# Nanobody substitutions against a bacterial LAGLIDADG homing endonuclease domain-containing protein

This site on a bacterial LAGLIDADG homing endonuclease domain-containing protein poses a mixed chemical problem. A binder has to cover a tryptophan and several tyrosines while also accommodating polar loops and charged side chains, which need new partners wherever water is displaced.

Target sequence: MTLGSFVRKRKYLFWSTKNYDGLSKEAVVEGILNYGDMNDVRELISLLGIQVVAKIFHEQTNRPRINYRPEVKNYFQLYFQKYA

Starting nanobody: EVQLVESGGGLVQPGGSLTLSCAASGFKSGLGPAAWYRQAPGKKRELVAGINEDGDAGYMDSVKGRFTISRDNAKNSVYLQMNSLRAEDTAVYYCATPKDPSFSTSTAENGLLWGQGTLVTVSS

In silico complex, binder last:
């Protein structure tokens, strides 16, 4: 499964683009962790690996402007602390 | 000034239908991609459906087959047809579009322009 094919199964999460194959890993991680269900998160981790997803998440939450809702940030900080 | 205005909310019985409208104004090139979100009391805002500039649409699993998002570019409007409504669909519904579609691949909430919301209540 490619990243683009993963995204196409979940178009509502990526509604702002018409170029699904042009989405970066970072954009996909952000969308899935914010609005995906836990099946989406597990499939993303299967596709990219938990270390890659955790690294991207930590970089995205370690900046002045964070694109995660506070409750989502808190949940995945604990999630990756436990499982990554 | 760019604006999104939602309308069409109201009180409806389970199994009923409503059509929500999101009218856009002030956009130089018209309304770009858009989405419907909803927030029930005491719950997180959730993404319900989205439609891109080409009209390609997607839905969260719980509304697939019941809700239809559509757009009318001549009217700069996006619609959400809601059928077979259930109590769990009760929420304030918001439409959203990117503030700056030229530089955003993100749908993060702080990068979106939001309407004021329209209340949908599904109750007998």
């Amino acid at each position: 499964m490619t990243l683009g094919s993963f995204v196409r199964k979940r178009k509502y999460l990526f509604w702002s683009t018409k170029n699904y194959d042009g989405l970066s890993k970072e954009a996909v991680v952000e969308g899935i962790l914010n609005y995906g269900d836990m099946n989406d998160v597990r499939e993303l981790i299967s596709l990219l690996g938990i270390q890659v997803v955790a690294k991207i998440f930590h970089e995205q939450t370690n900046r002045p402007r964070i694109n995660y809702r506070p409750e989502v940030k808190n949940y995945f900080q604990l999630y990756f602390q436990k499982y990554a | 000034e760019v604006q999104l205005v939602e309308s069409g909310g109201g009180l409806v019985q389970p199994g009923g239908s409503l059509t929500l409208s999101c009218a856009a104004s002030g956009f130089k090139s018209g309304l770009g991609p858009a989405a419907w979100y909803r927030q029930a009391p005491g719950k997180k805002r959730e993404l319900v459906a989205g439609i891109n500039e080409d009209g390609d649409a997607g839905y969260m699993d719980s509304v697939k087959g019941r809700f239809t998002i559509s757009r009318d570019n001549a009217k700069n409007s996006v619609y959400l047809q809601m059928n077979s409504l259930r109590a769990e669909d009760t929420a304030v519904y918001y439409c959203a579009t990117p503030k700056d579609p030229s530089f955003s691949t993100s749908t993060a909430e702080n990068g979106l322009l939001w309407g004021q919301g329209t209340l949908v209540t599904v109750s007998s």

The structures and the gains and losses in binding are all computed, with no experiment to confirm them. Residues are numbered sequentially along each chain, without an antibody numbering scheme.

At the start, binder P33, A35, Y37, L47, P98, T107 and L112 surround target W15. CDR2 meets target K11, T17, K18 and Y20, while CDR3 reaches target L23, E30, Y35 and N67. Each design is made from and compared with the parent, the best design up to that point.

## T105Q

With T105Q in CDR3, computed binding goes up. Threonine only rests against target L23. Glutamine keeps that contact, reaches target A27, and hydrogen-bonds to S24 and the backbone of G22. Its extra length probably brings the amide to polar groups that threonine cannot reach. This design becomes the parent.

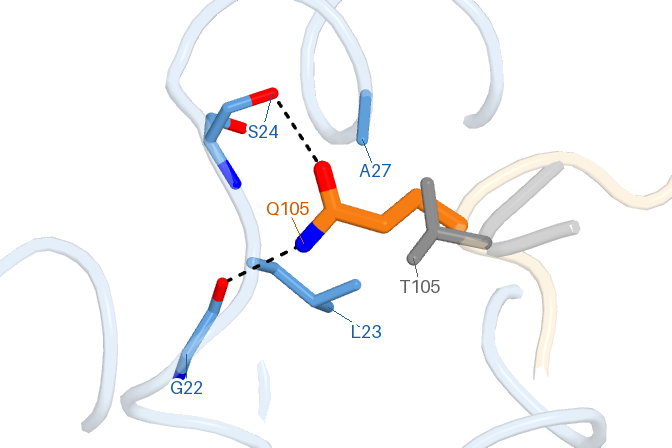
T105Q beside target G22, L23, S24 and A27, with the old side chain gray, the new one orange and target residues blue. Throughout, dashed lines are the polar contacts of just the one model drawn; some don't hold up in repeat predictions, and the text doesn't count them.

## N110E

N110E in CDR3 leaves predicted binding about level. Asparagine grazes target R65, I66 and N67, whereas glutamate forms a salt bridge with R65. The cost of desolvating the charges may cancel their attraction. The parent stays.

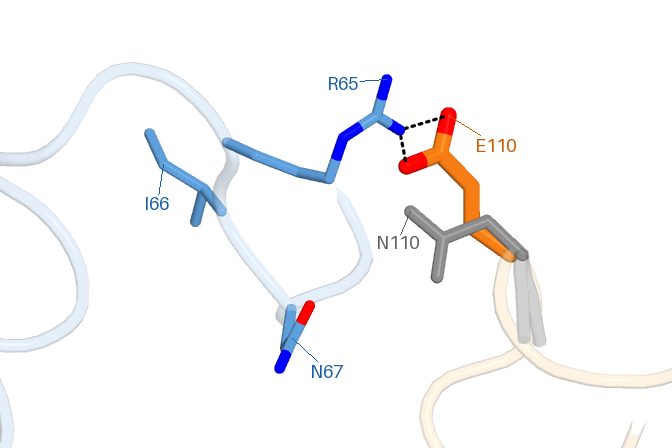
N110E near target R65, I66 and N67.

## P33M+G50V

P33M in CDR1 with G50V in CDR2 is predicted to diminish binding sharply. In the parent, P33 lies against target W15 and S16, and G50 skims target Y12 and W15. The variant cannot be placed reliably, so crowding near the tryptophan by either larger side chain is only a possibility.

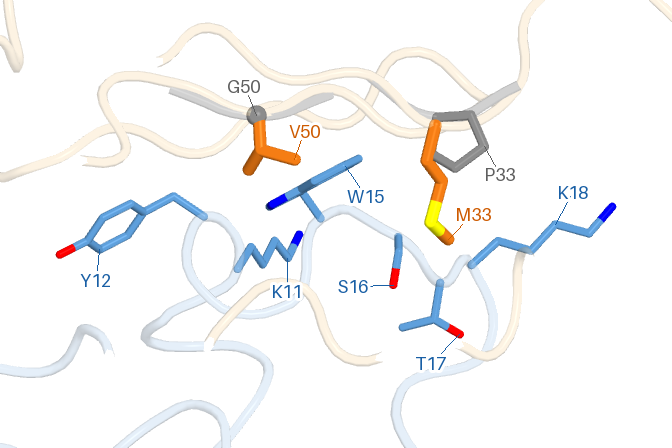
P33M+G50V overlaid on the parent's pose, with target Y12, W15, S16 and their neighbors.

## F103W+N110D

The CDR3 pair F103W+N110D roughly ties with the parent in the prediction. F103 has no lasting target contact, and tryptophan only brushes target S16. Aspartate pairs with target R65 as glutamate does, again without an evident benefit. Neither substitution is kept.

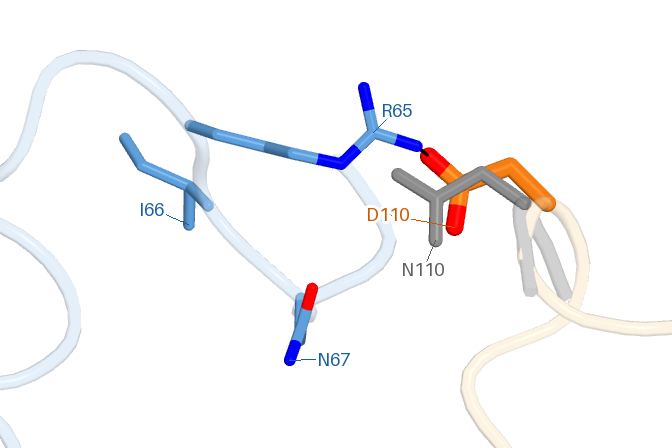
N110D near target R65, I66 and N67.

## F103W+N110R

F103W+N110R comes out ahead in the prediction. W103 again brushes target S16, while arginine hydrogen-bonds to target N67 despite sitting near the positive R65. Only position 110 differs from the preceding design, so arginine is favored over aspartate here, perhaps through that hydrogen bond. Whether W103 contributes is unresolved. Both substitutions enter the parent.

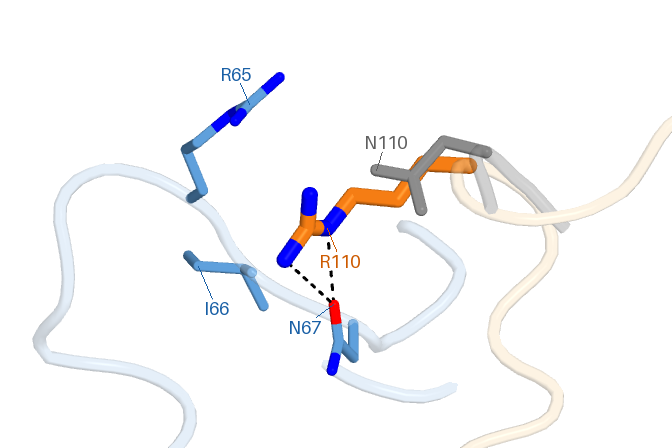
N110R near target R65, I66 and N67.

## A96W+E109P

A96W+E109P, both in CDR3, gives a much poorer predicted binder. The parent's A96 lightly touches target W15, and E109 hydrogen-bonds to target Y35 while lying against Y35 and R69. No dependable pose emerges for the variant. Tryptophan could overfill the space, or proline could distort the loop while removing the carboxylate.

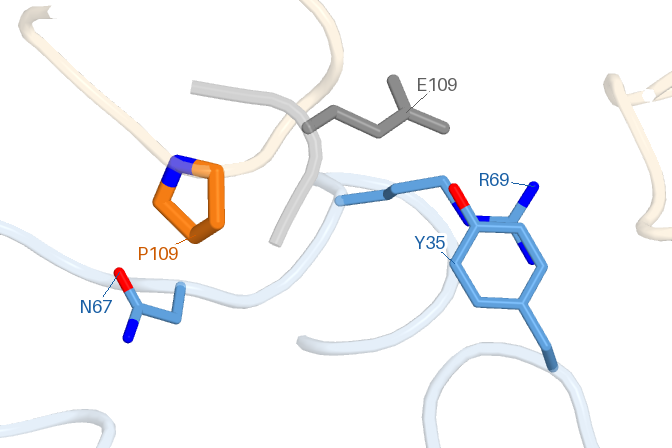
E109P overlaid on the parent's pose, with target Y35, N67 and R69.

## N52S+Q105R

Computed binding goes down steeply with N52S in CDR2 and Q105R in CDR3. Serine trades asparagine's hydrogen bond to the target T17 backbone for contact with K18. Arginine loses glutamine's bonds to target G22 and S24 and hardly reaches A27. Nearby, binder D54 replaces E53 as the salt-bridge partner of target K18, and binder D56 loses its packing against K11 and its bond to Y20. Either substitution could be responsible.

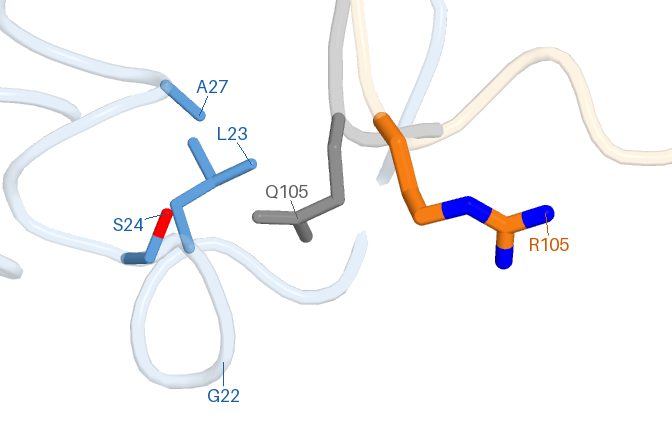
Q105R beside target G22, L23, S24 and A27.

## N52Q

N52Q alone is inferior by the score. Glutamine keeps the bond to the target T17 backbone, adds bonds to Y20 and the W15 backbone, and leans on K18. However, binder E53 loses its salt bridge to target K18, and binder D56 its K11 packing and Y20 bond. The longer side chain appears to gain contacts at its neighbors' expense.

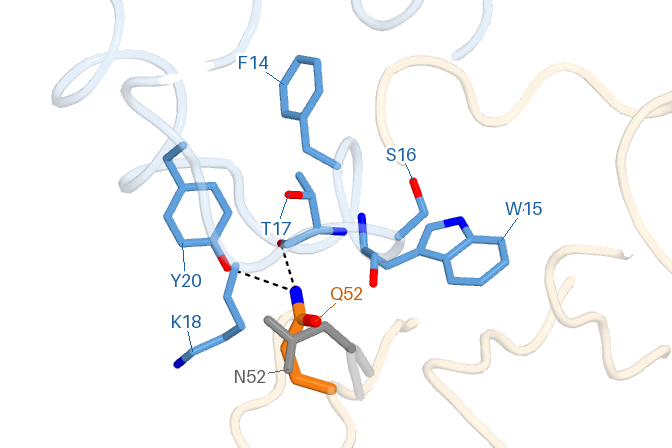
N52Q with target W15, T17, K18, Y20 and nearby residues.

## Q105H+S106N

Q105H+S106N in CDR3 comes out far behind in the prediction. Histidine still rests on target L23 and A27 but lacks glutamine's hydrogen bonds. Position 106 gives up its bond to target E30 and bonds through its backbone to target S16. Binder S104 and T107 also lose their packing on target T17 and W15, respectively, suggesting that the loop shifts.

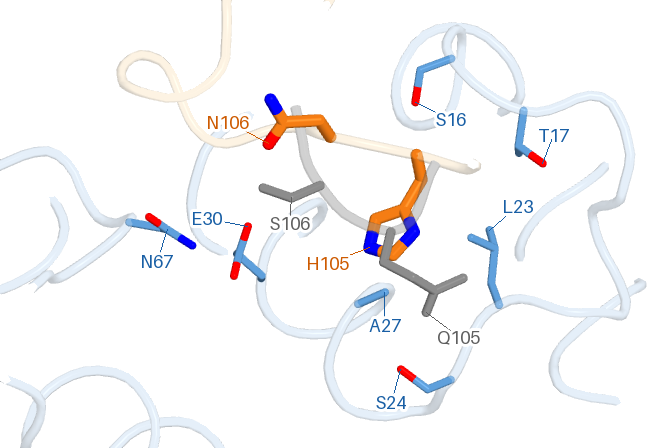
Q105H+S106N with target residues including S16, L23, A27 and E30.

## W103N+E109Q

Together, W103N and E109Q are predicted to diminish binding greatly. Asparagine loses a faint contact with target S16. Glutamine stays against target Y35, but without glutamate's hydrogen bond or its contact with target R69. In the binder framework, Y37 stops packing against Y35 and R45 loses its backbone bond to R69. The carboxylate may help organize this region, though its effect is not isolated.

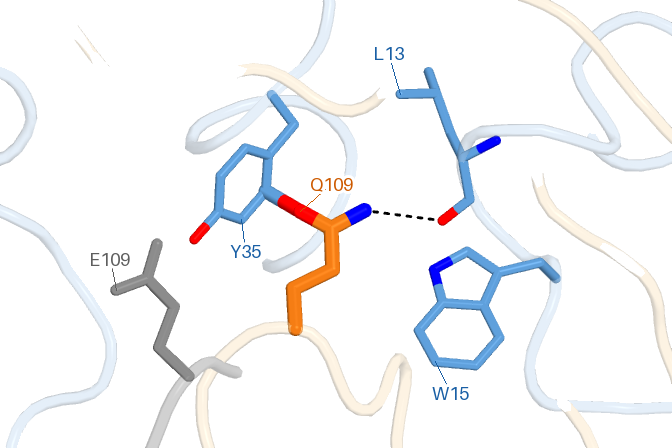
E109Q with target L13, W15 and Y35, the parent overlaid on the new pose.

## Q105F

Q105F makes a far poorer predicted binder. The ring touches target F14 and G31 as well as L23 and A27, but cannot hydrogen-bond to G22 or S24. Binder S104 and E109 also lose packing against target T17 and Y35, respectively. Broader nonpolar contact apparently does not replace the amide's bonds.

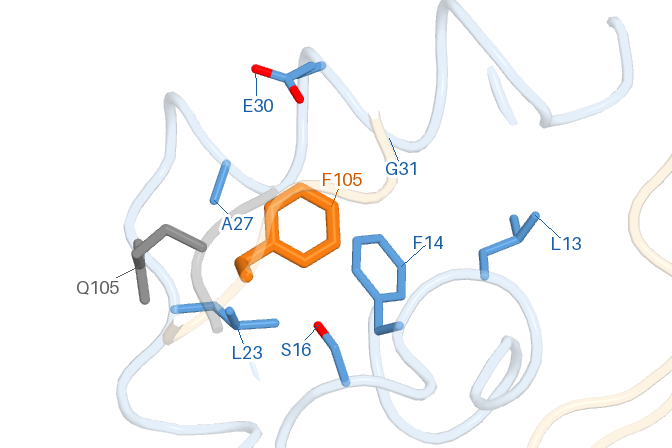
Q105F with target residues including F14, L23, A27 and G31.

## Q105H+R110K

By the score, Q105H+R110K is markedly inferior. Histidine again lacks glutamine's hydrogen bonds and here only skims target S16, L23 and A27. Lysine preserves the positive charge but bonds to the target I66 backbone instead of N67. The loss fits the other replacements of Q105, although lysine may share in it.

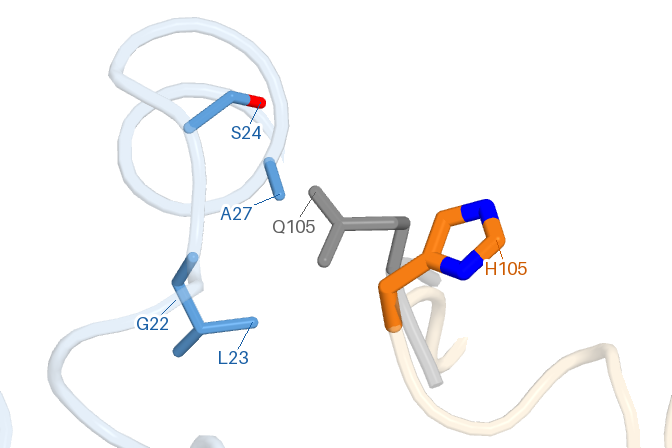
Q105H beside target G22, L23, S24 and A27.

## T107I+A108S

With T107I+A108S in CDR3, computed binding goes down heavily. Isoleucine sits against target S16 rather than W15, and binder Y37 loses its hydrogen bond to W15. Serine keeps alanine's contact with target N67 and adds a hydrogen bond. Disruption around the tryptophan plausibly outweighs that addition.

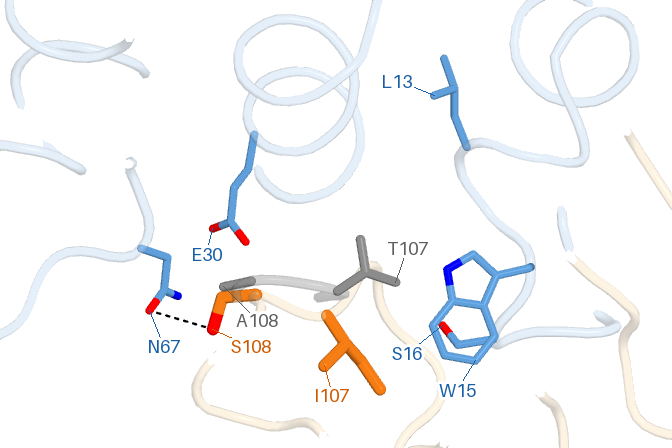
T107I+A108S with target L13, W15, S16, E30 and N67.

## E109Y+R110G

The prediction puts E109Y+R110G far behind the parent. Neither new residue holds a target contact, so the bonds to target Y35 and N67 disappear. Binder Y37 also loses its bond to target W15 and its packing on Y35, and binder R45 its bond to target R69. The disturbance seems to spread from CDR3 to the framework.

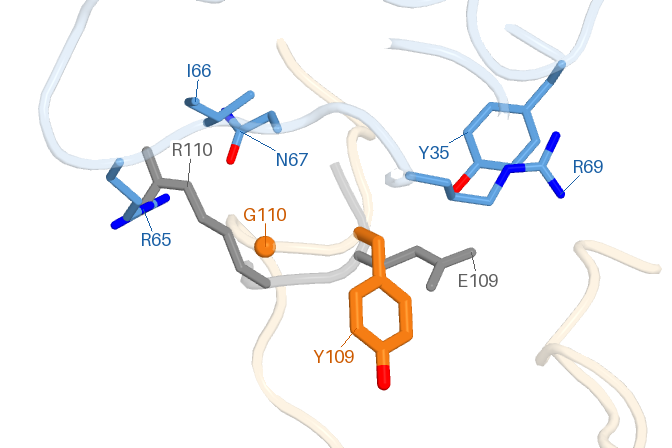
E109Y+R110G with target Y35, R65, I66, N67 and R69.

## A108S+R110N

A108S+R110N is a much poorer predicted binder. Serine again adds a hydrogen bond to target N67, while the restored asparagine loses arginine's and only grazes I66 and N67. A bond from position 108 may be no substitute for one from 110, or serine may itself be harmful. These modest contact changes do not explain so large a loss.

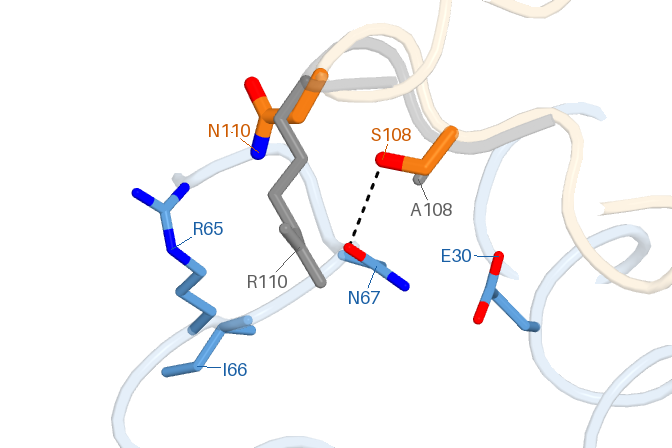
A108S+R110N with target E30, R65, I66 and N67.

## A35H

A35H in CDR1 is predicted to diminish binding severely. Alanine's methyl group sits directly against target W15, and with histidine no reliable complex is found. The larger, more polar ring probably takes space that the tryptophan needs.

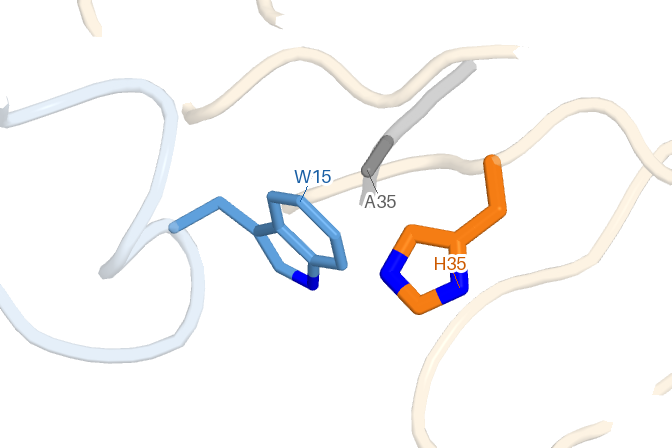
A35H beside target W15.

## S104Y

Computed binding goes down with S104Y in CDR3. Serine rests against target T17, whereas tyrosine makes a backbone hydrogen bond to target S16, and binder N52 picks up packing on T17. The ring finds no evident partner, so it may add bulk without a useful contact.

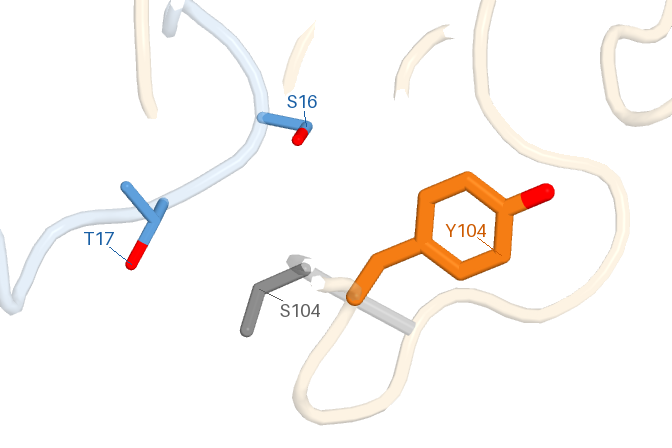
S104Y beside target S16 and T17.

## S104I+E109L

S104I+E109L is far inferior by the score. Isoleucine makes only glancing contact with target T17 and L23, and leucine scarcely meets target Y35 and cannot reproduce glutamate's bond. Binder Y37 and R45 again lose their contacts with target W15, Y35 and R69. New links from binder K44 to target E71 and from the binder T107 backbone to Y35 apparently fail to compensate.

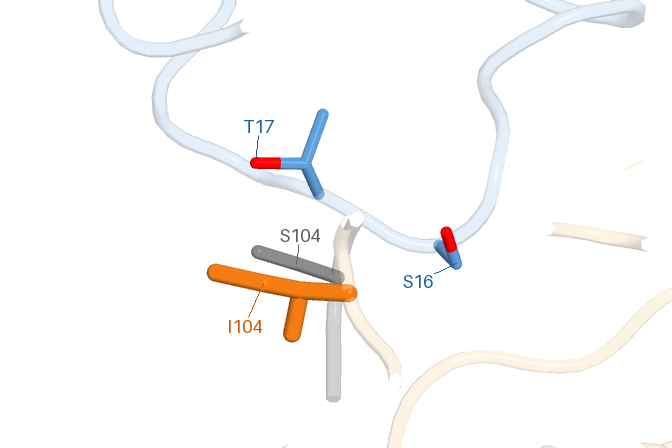
S104I beside target S16 and T17.

## P98T+G111L

P98T+G111L in CDR3 is predicted to boost binding. Threonine lies against target W15 as proline does, and position 111 has no persistent target contact before or after. The contacts do not explain the gain, though either substitution might alter the loop's shape or flexibility. Both are kept.

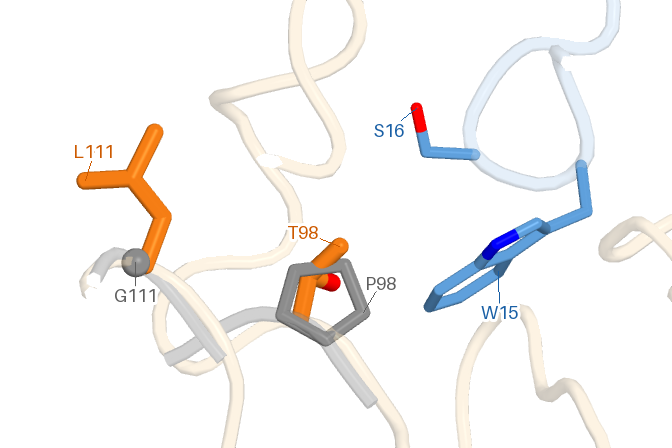
P98T+G111L with target W15 and S16.

## P98T+F103W+T105Q+N110R+G111L

This combination is the best design overall. It is a far better predicted binder than the starting nanobody, and its interface is modelled with confidence.

Final nanobody: EVQLVESGGGLVQPGGSLTLSCAASGFKSGLGPAAWYRQAPGKKRELVAGINEDGDAGYMDSVKGRFTISRDNAKNSVYLQMNSLRAEDTAVYYCATTKDPSWSQSTAERLLLWGQGTLVTVSS

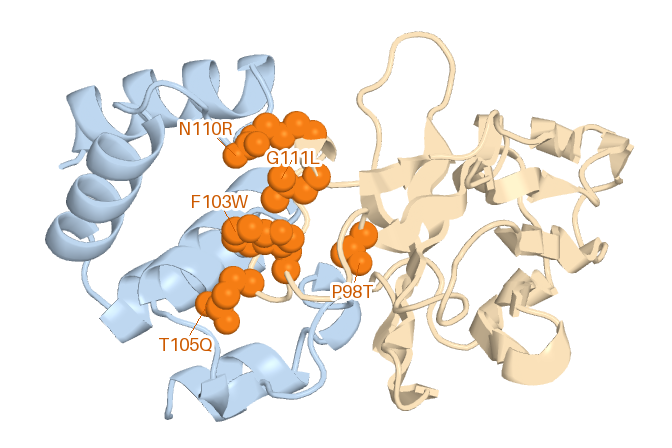
The final complex, with the target pale blue, the binder pale orange and side chains that differ from the start as orange spheres.

## What this target wants from a binder

The predictions favor a close fit around target W15, supplied by binder P33, A35, Y37, L47, T98, T107 and L112. Alanine is strongly preferred to histidine at position 35. Paired substitutions that add bulk at 33 and 50, at 96 or at 107 also fare badly, so enlarging this lining looks risky.

Around that core, the predictions favor well-placed polar groups. The clearest is glutamine at binder position 105, bonding to target G22 and S24. Glutamate at 109 engages target Y35 and R69, and every design replacing it falls far behind, although each carries another substitution. Arginine at 110, bonding to target N67, does better than aspartate even beside target R65. Serines at 104 and 106 and alanine at 108 are worth keeping, as is N52, which appears to leave binder E53 and D56 their partners. T98 and L111 are supported only as a pair, and the value of W103 remains open.

Avoid choosing a substitution just because it adds a contact. Here a new salt bridge brings no predicted gain, and extra hydrogen bonds or aromatic packing accompany weaker computed binding when existing polar contacts are lost.